# A nanobody against a bacterial four-helix bundle

The starting design is a nanobody (VHH) that sets all three of its complementarity-determining regions (CDRs) against two helices of its target, a bacterial four-helix bundle protein. Every structure and outcome here is a computed prediction, with no laboratory measurement behind it.

Target sequence: MFDFENLEVYKKAKAFNAAVNRSVLRIETLDGVTKNQLRRASLSIVLNIAEGTSRFSKPDRRNFCVIARGSVFECVAVFDILKDNGQLSPEEFTTLYATAEEMSKMLFAMIRNLEN

Starting nanobody: QVQLVESGGGLVQAGGSLRLSCAASGRTDSIAVMAWFRRAPGKEREFVAAILWDLGITYYTDSVKGRFTISRDHAKNTVSLQMNSLRPEDTAVYYCAANNRLSLREKYYDSWGQGTRVTVSA

Computed backbone of the complex, before any changes:
Amino acid sequence: MFDFENLEVYKKAKAFNAAVNRSVLRIETLDGVTKNQLRRASLSIVLNIAEGTSRFSKPDRRNFCVIARGSVFECVAVFDILKDNGQLSPEEFTTLYATAEEMSKMLFAMIRNLEN
Amino acid sequence: QVQLVESGGGLVQAGGSLRLSCAASGRTDSIAVMAWFRRAPGKEREFVAAILWDLGITYYTDSVKGRFTISRDHAKNTVSLQMNSLRPEDTAVYYCAANNRLSLREKYYDSWGQGTRVTVSA
């Protein structure tokens, strides 16, 4: 069992990435550049959380959490643009936003706990 | 192209329990939300409960909160509705539904089962 497998934020990030892939990335009007940016940002949350658990030093682990949290912000910015363009409904935006906010708070707590 | 088949309906006395199940097949990779609706005799179809497939978030109409529990099994592509403390007013045909958007709005449910009858006697 890898260290990241039992982290609640890792499980939530995987579920978030699956939801984004299953619904948002299938929107027919989404241009290729936006699609690629969102796909990358969403996956980056998962991968940076996982990679951080492989590091021995607190500063290294903290940096991966910071990068993961930045990717959460990037996803939200994309969702906000899609909502303004009418490509995401307010209901869909609210659901994704709430989940992203929860992940951001969890990552922030981890970052605080890893400060030297 | 998602096929939904409900099971578990039947006759039960007030206060009793039933567990409904809905099996999804076909293009199940497109399911974002699974839900249960019901239609009582002489009434319009109404929302009962939903679960977001990936996120696991659940929603319930007020009249069933605390009595009904929706759950999902990713491996079997099934959703279940555990119905406890049943009342005569829960008597209805229960329909399973699926949609490909992260929305509870009825217009987005593009796949429906044929329904399973639940009768709750006084």

Numbering runs sequentially along each chain, without an antibody scheme. The binder's Leu55 rests on target Ala15 and Ala19, and its Leu102 on target Ser23 and Leu96. Salt bridges join binder Asp29, Asp54 and Arg101 to target Arg26, Arg22 and Glu92, respectively. Binder Ser103 and the backbone of Leu104 hydrogen-bond to target Glu91.

All substitutions are in the binder. Each mutant is made from and compared with the current lead, initially the starting design.

## The leucines and their charged neighbours

Asp29Leu/Leu55Phe weakens the modelled interaction. In CDR1, Leu29 only grazes target Arg22 and Arg26, giving up the aspartate's salt bridge and backbone hydrogen bonds. In CDR2, Phe55 leaves target Ala15 but spreads over Phe16, Ala19, Thr95 and Thr99. Binder Asp54 and Leu102 also gain contacts, yet these apparently cannot repay the polar bonds lost.

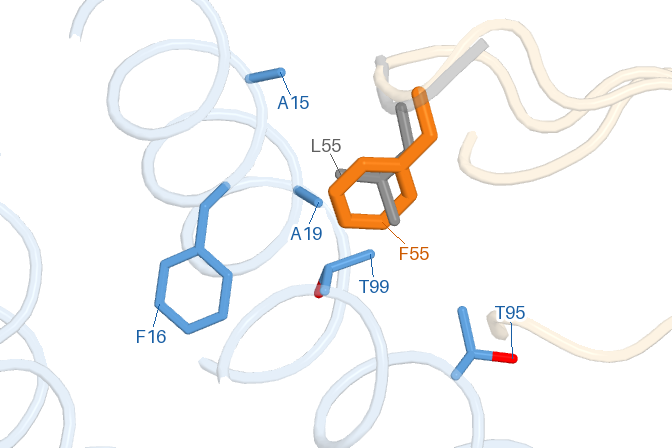
Leu55Phe beside target Phe16, Ala19, Thr95 and Thr99, with the old side chain gray, the new one orange and target residues blue. Only one of the repeated predictions is pictured each time, with dashes for its possible hydrogen bonds; the text follows the consensus of the predictions, so the two can differ.

With Ser30Gln/Leu55Val, the modelled interaction gets much weaker. Ser30 had brushed target Arg22 and Arg26, but the mutant has no reliable placement from which to read new contacts. Valine, shorter than leucine and branched nearer the backbone, may fail to reach target Ala15 and Ala19.

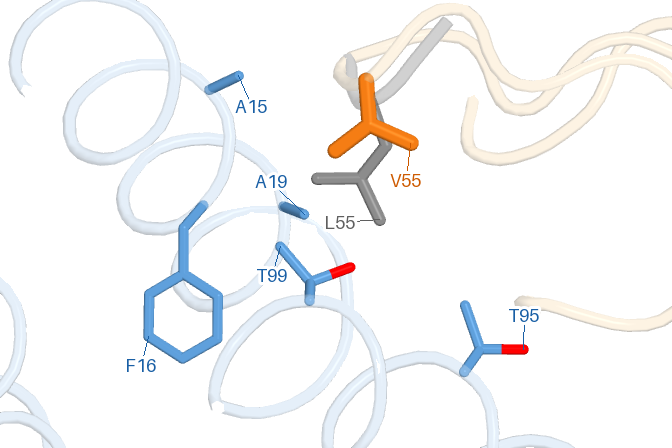
Leu55Val, laid onto the lead's pose, near target Ala15 and Ala19.

Tyr59Asn/Leu102Val gives a weaker modelled interaction. Asn59 loses the tyrosine's light touch on target Thr95. In CDR3, Val102 still meets target Ser23 and Leu96, adding Thr95 and a backbone hydrogen bond to Glu92, but binder Leu104 loses its bond to target Glu91. The loop may shift around the smaller side chain, though either substitution could be responsible.

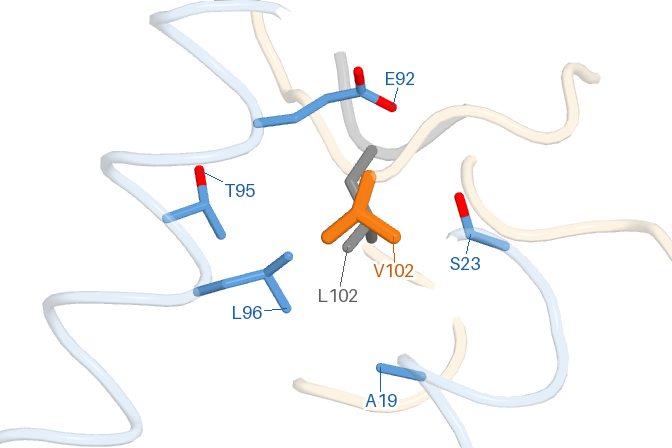
Leu102Val among target Ser23, Glu92, Thr95 and Leu96.

The modelled interaction weakens sharply with Asp54Arg/Leu102Lys, and no dependable pose remains. Arginine puts a positive charge where CDR2's aspartate paired with target Arg22, while lysine brings another toward the nonpolar target Leu96. Repulsion and the cost of burying a charge are both plausible causes.

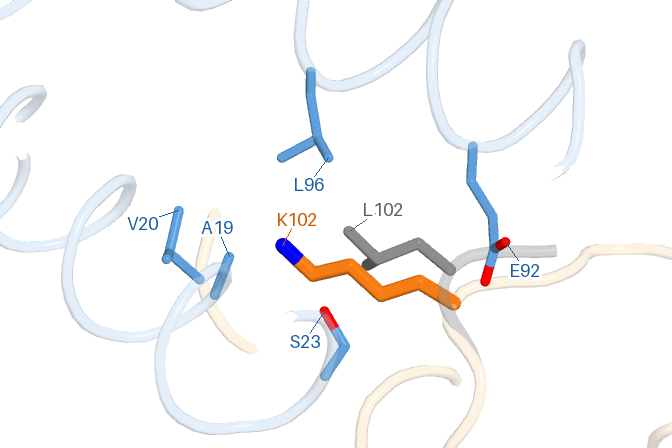
Leu102Lys, superimposed on the lead's pose, with target Ser23, Glu92 and Leu96.

Ser30Trp/Leu55Asn makes the modelled interaction far weaker, leaving the binder's position uncertain. Tryptophan may crowd target Arg22 and Arg26. Asparagine is close to leucine in size, but the methyl groups of target Ala15 and Ala19 offer its amide no hydrogen bonds to replace those it makes with water.

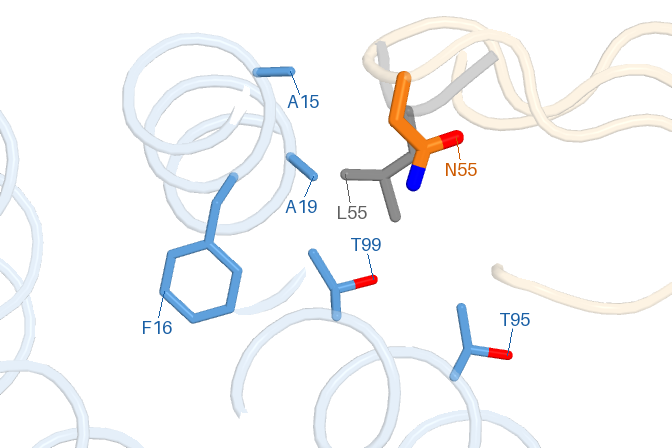
Leu55Asn, placed on the lead's pose, beside target Ala15 and Ala19.

For Asp29Gly/Arg101Gly, the modelled interaction is greatly weakened. The side chains that paired with target Arg26 and Glu92 are gone, and no clear arrangement emerges. Glycine may also loosen both loops, compounding the loss of salt bridges.

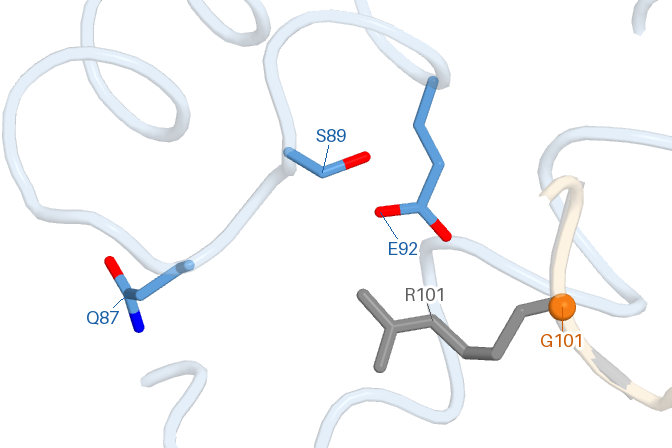
Arg101Gly, laid onto the lead's pose, with target Gln87, Ser89 and Glu92.

Leu55Phe/Glu106Arg leaves the modelled interaction essentially unchanged, so the current lead stays. Phe55 keeps target Ala15 and Ala19 and adds Phe16, Thr95 and Thr99, while position 106 makes no lasting contact in either form. Binder Asp54 gains a hydrogen bond to the backbone of target Ala19, and binder Asp29 loses its backbone bond to target Arg26. Phenylalanine thus seems tolerated, which points to Asp29Leu as the liability in the first mutant.

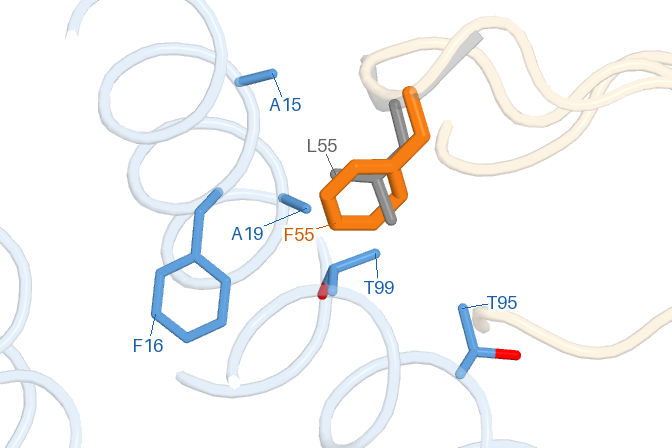
Leu55Phe with target Ala15, Phe16, Ala19, Thr95 and Thr99.

A much weaker modelled interaction follows from Leu55Val/Tyr59Phe, with no trustworthy pose. Position 59, which only skimmed target Thr95, loses just a hydroxyl. Suspicion therefore falls again on valine's short reach toward the target alanines, although that substitution is never tested alone.

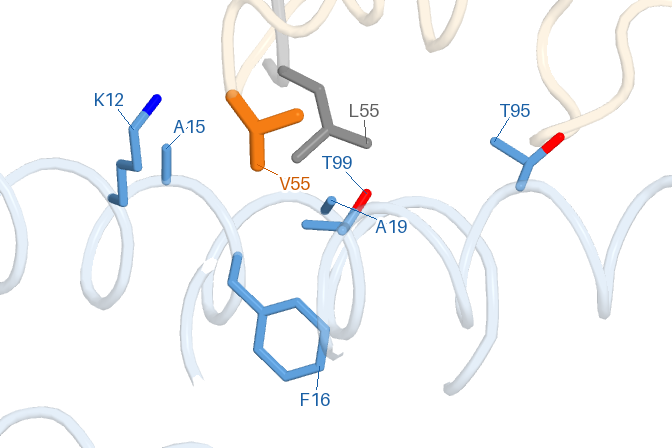
Leu55Val near target Ala15, Phe16 and Ala19.

## Around the target's arginines and glutamates

Ala32Phe/Glu106Arg greatly weakens the modelled interaction, and the binder cannot be placed with confidence. Glu106Arg lies outside the steady contacts and appeared earlier in a neutral mutant, so Ala32Phe is the likelier cause. The alanine sits just within reach of target Arg22, where a ring may not fit.

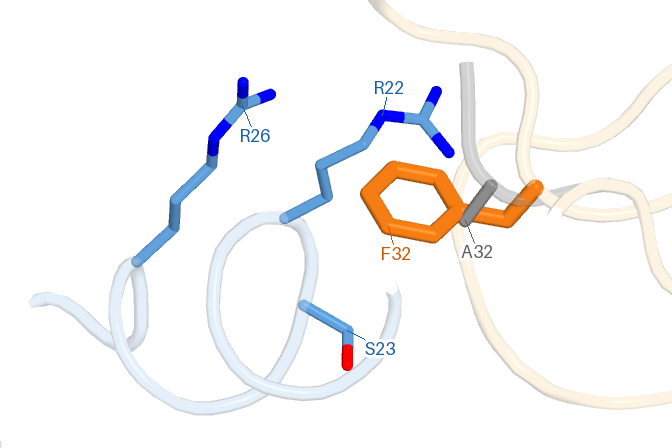
Ala32Phe beside target Arg22, Ser23 and Arg26.

With Asp29Gly/Arg101Thr, the modelled interaction becomes far weaker and the pose is unresolved. Threonine is less flexible than glycine, yet it cannot replace arginine's charge opposite target Glu92. Losing this salt bridge together with the one to target Arg26 probably explains both mutants at these positions.

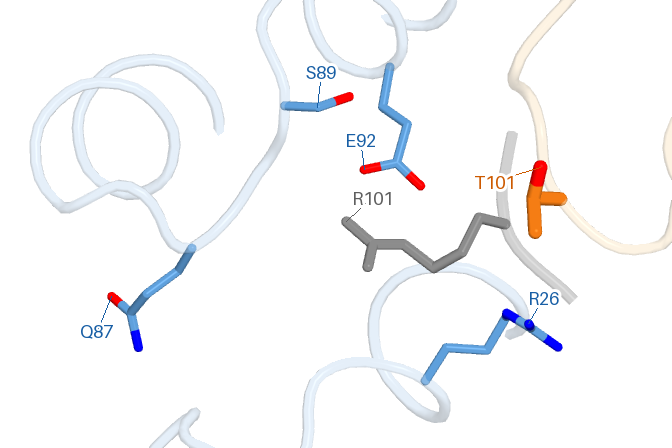
Arg101Thr with target Arg26, Gln87, Ser89 and Glu92.

Leu52Tyr/Leu102Lys yields a much weaker modelled interaction, without a settled pose. Tyrosine adds bulk where Leu52 lightly met target Thr95, and lysine again replaces the leucine lying on target Ser23 and Leu96. Any attraction to nearby target Glu92 seems insufficient to compensate.

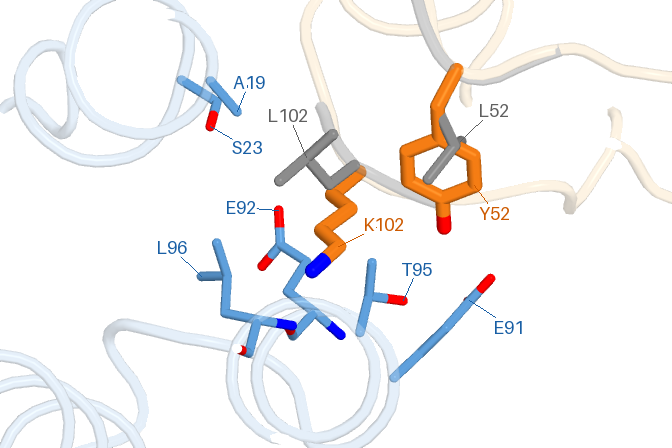
Leu52Tyr/Leu102Lys, overlaid on the lead's pose, with target Ser23, Glu92, Thr95 and Leu96.

The modelled interaction is far weaker for Ser30Asp/Asp54Val, whose placement is unreliable. Asp54 had lain against target Ala18 and Ala19 while pairing with Arg22. Valine cannot form that ion pair, and a new carboxylate at position 30, though near the target arginines, apparently does not stand in for it.

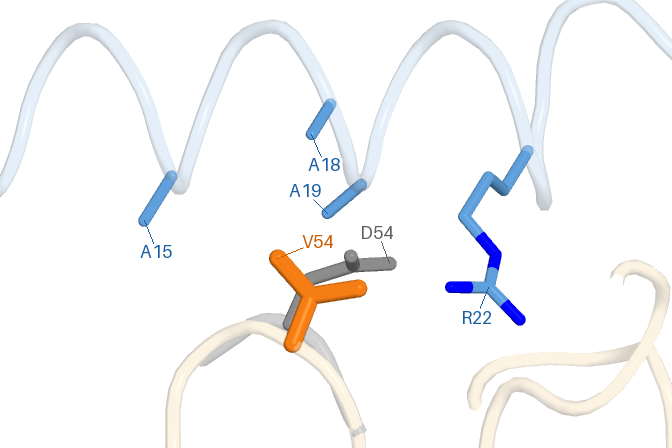
Asp54Val beside target Ala18, Ala19 and Arg22.

Asp54Asn/Leu102Ser severely weakens the modelled interaction and leaves no convincing pose. Asparagine keeps roughly the shape of aspartate but lacks its charge for target Arg22. Serine offers little nonpolar surface to target Leu96. The two effects cannot be separated here.

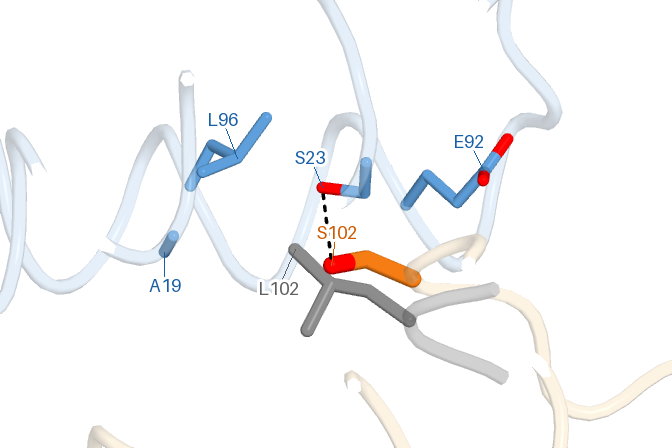
Leu102Ser among target Ala19, Ser23, Glu92 and Leu96.

## The loops facing target Arg22 and Ser23

Asn100Gly/Arg105Lys strengthens the modelled interaction and becomes the current lead, so both substitutions carry forward. Gly100 grazes target Arg22 as well as the Ser23 that asparagine touched, and Lys105 keeps arginine's faint contact with target Glu91. These contacts do not explain the gain. Glycine may let CDR3 settle more comfortably, but neither substitution is isolated.

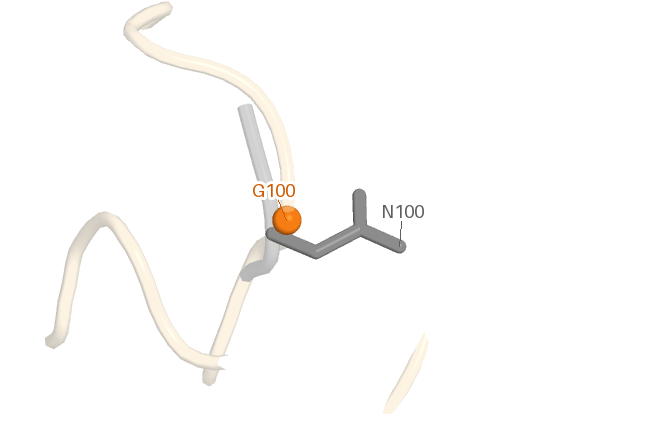
Asn100Gly, with no target residue close enough to be drawn.

With Ser30Tyr/Ala32Trp, the modelled interaction gets much weaker than the new lead's, and the pose becomes uncertain. Ser30 had skirted target Arg22 and Arg26, and Ala32 target Arg22 and Ser23. Two aromatic rings probably overfill this margin, in keeping with the earlier Ala32Phe mutant.

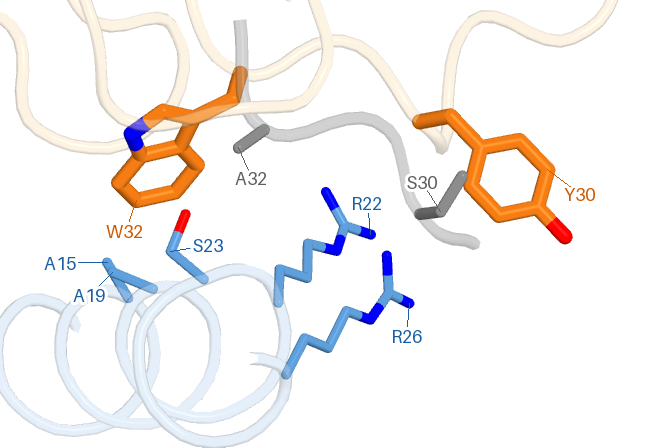
Ser30Tyr/Ala32Trp near target Arg22, Ser23 and Arg26.

Ser30Tyr/Asp54Gly leaves the modelled interaction far weaker, with no well-defined complex. Glycine removes both the salt bridge to target Arg22 and the side chain that lay on target Ala18 and Ala19. That loss is a likely cause, although Tyr30 may contribute.

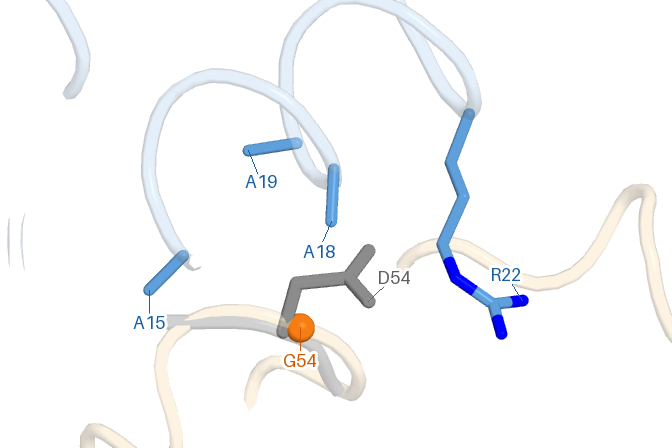
Asp54Gly with target Ala18, Ala19 and Arg22.

The modelled interaction weakens greatly with Gly100Glu/Leu102Tyr, and no credible placement results. In the current lead, Leu102 nestles against target Ser23 and Leu96, its backbone hydrogen-bonded to target Glu92. Tyrosine may be too large for that site, while glutamate adds bulk and charge where the loop may need room.

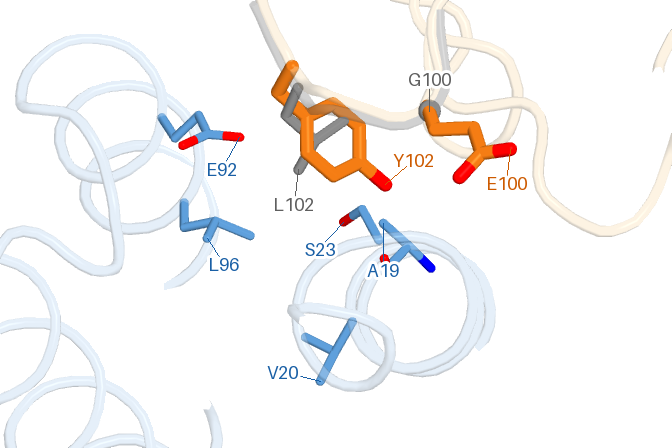
Gly100Glu/Leu102Tyr, laid onto the lead's pose, with target Ser23, Glu92 and Leu96.

Ile31Ala/Val33Ala makes the modelled interaction stronger and takes over as the current lead. Position 31 still only brushes target Arg22, and position 33 still lacks a steady contact. Elsewhere, binder Ala32 now rests against target Arg22 and binder Leu102 against target Glu92, although binder Asp29 loses its backbone bond to target Arg26. Trimming these side chains may help indirectly, by changing how CDR1 sits.

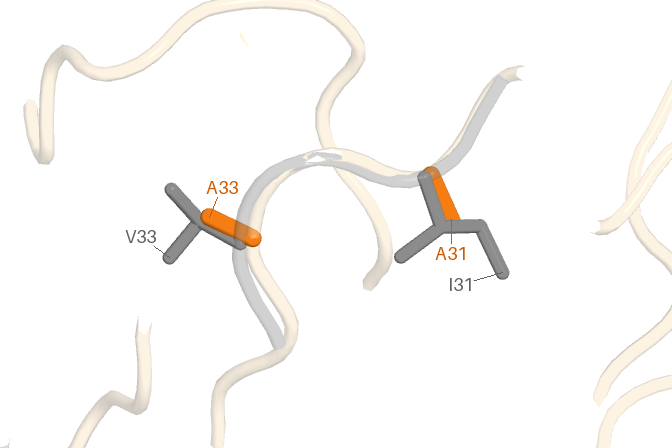
Ile31Ala/Val33Ala, with no target residue near enough to be drawn.

## What this target asks of a binder

The best design of the series carries Ile31Ala/Val33Ala/Asn100Gly/Arg105Lys. Its modelled interaction is much stronger than the starting design's, and its interface is predicted with moderate confidence.

Final nanobody: QVQLVESGGGLVQAGGSLRLSCAASGRTDSAAAMAWFRRAPGKEREFVAAILWDLGITYYTDSVKGRFTISRDHAKNTVSLQMNSLRPEDTAVYYCAANGRLSLKEKYYDSWGQGTRVTVSA

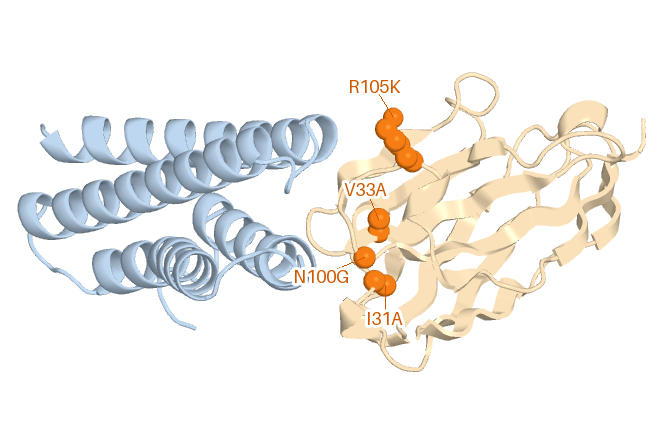
The whole final complex, with the target pale blue, the binder pale orange and the side chains that differ from the start as orange spheres.

Because every mutant pairs two substitutions, preferences at single positions are inferences. The predictions favor matched charges: binder Asp29 and Asp54 opposite target Arg26 and Arg22, and binder Arg101 opposite target Glu92. In the final design, Arg101 also lies against target Ile27 and hydrogen-bonds to the backbone of target Gln87, while binder Ser103 and the Leu104 backbone hold target Glu91.

They also favor hydrophobic side chains of adequate reach, with leucine at binder positions 55 and 102 and phenylalanine tolerated at 55. Around these anchors they prefer small residues, namely serine at 30, alanines at 31 to 33 and glycine at 100, the last tested alongside Lys105. They argue against removing the salt bridges, shortening either leucine or making it polar, and crowding positions 30 and 32 with large side chains.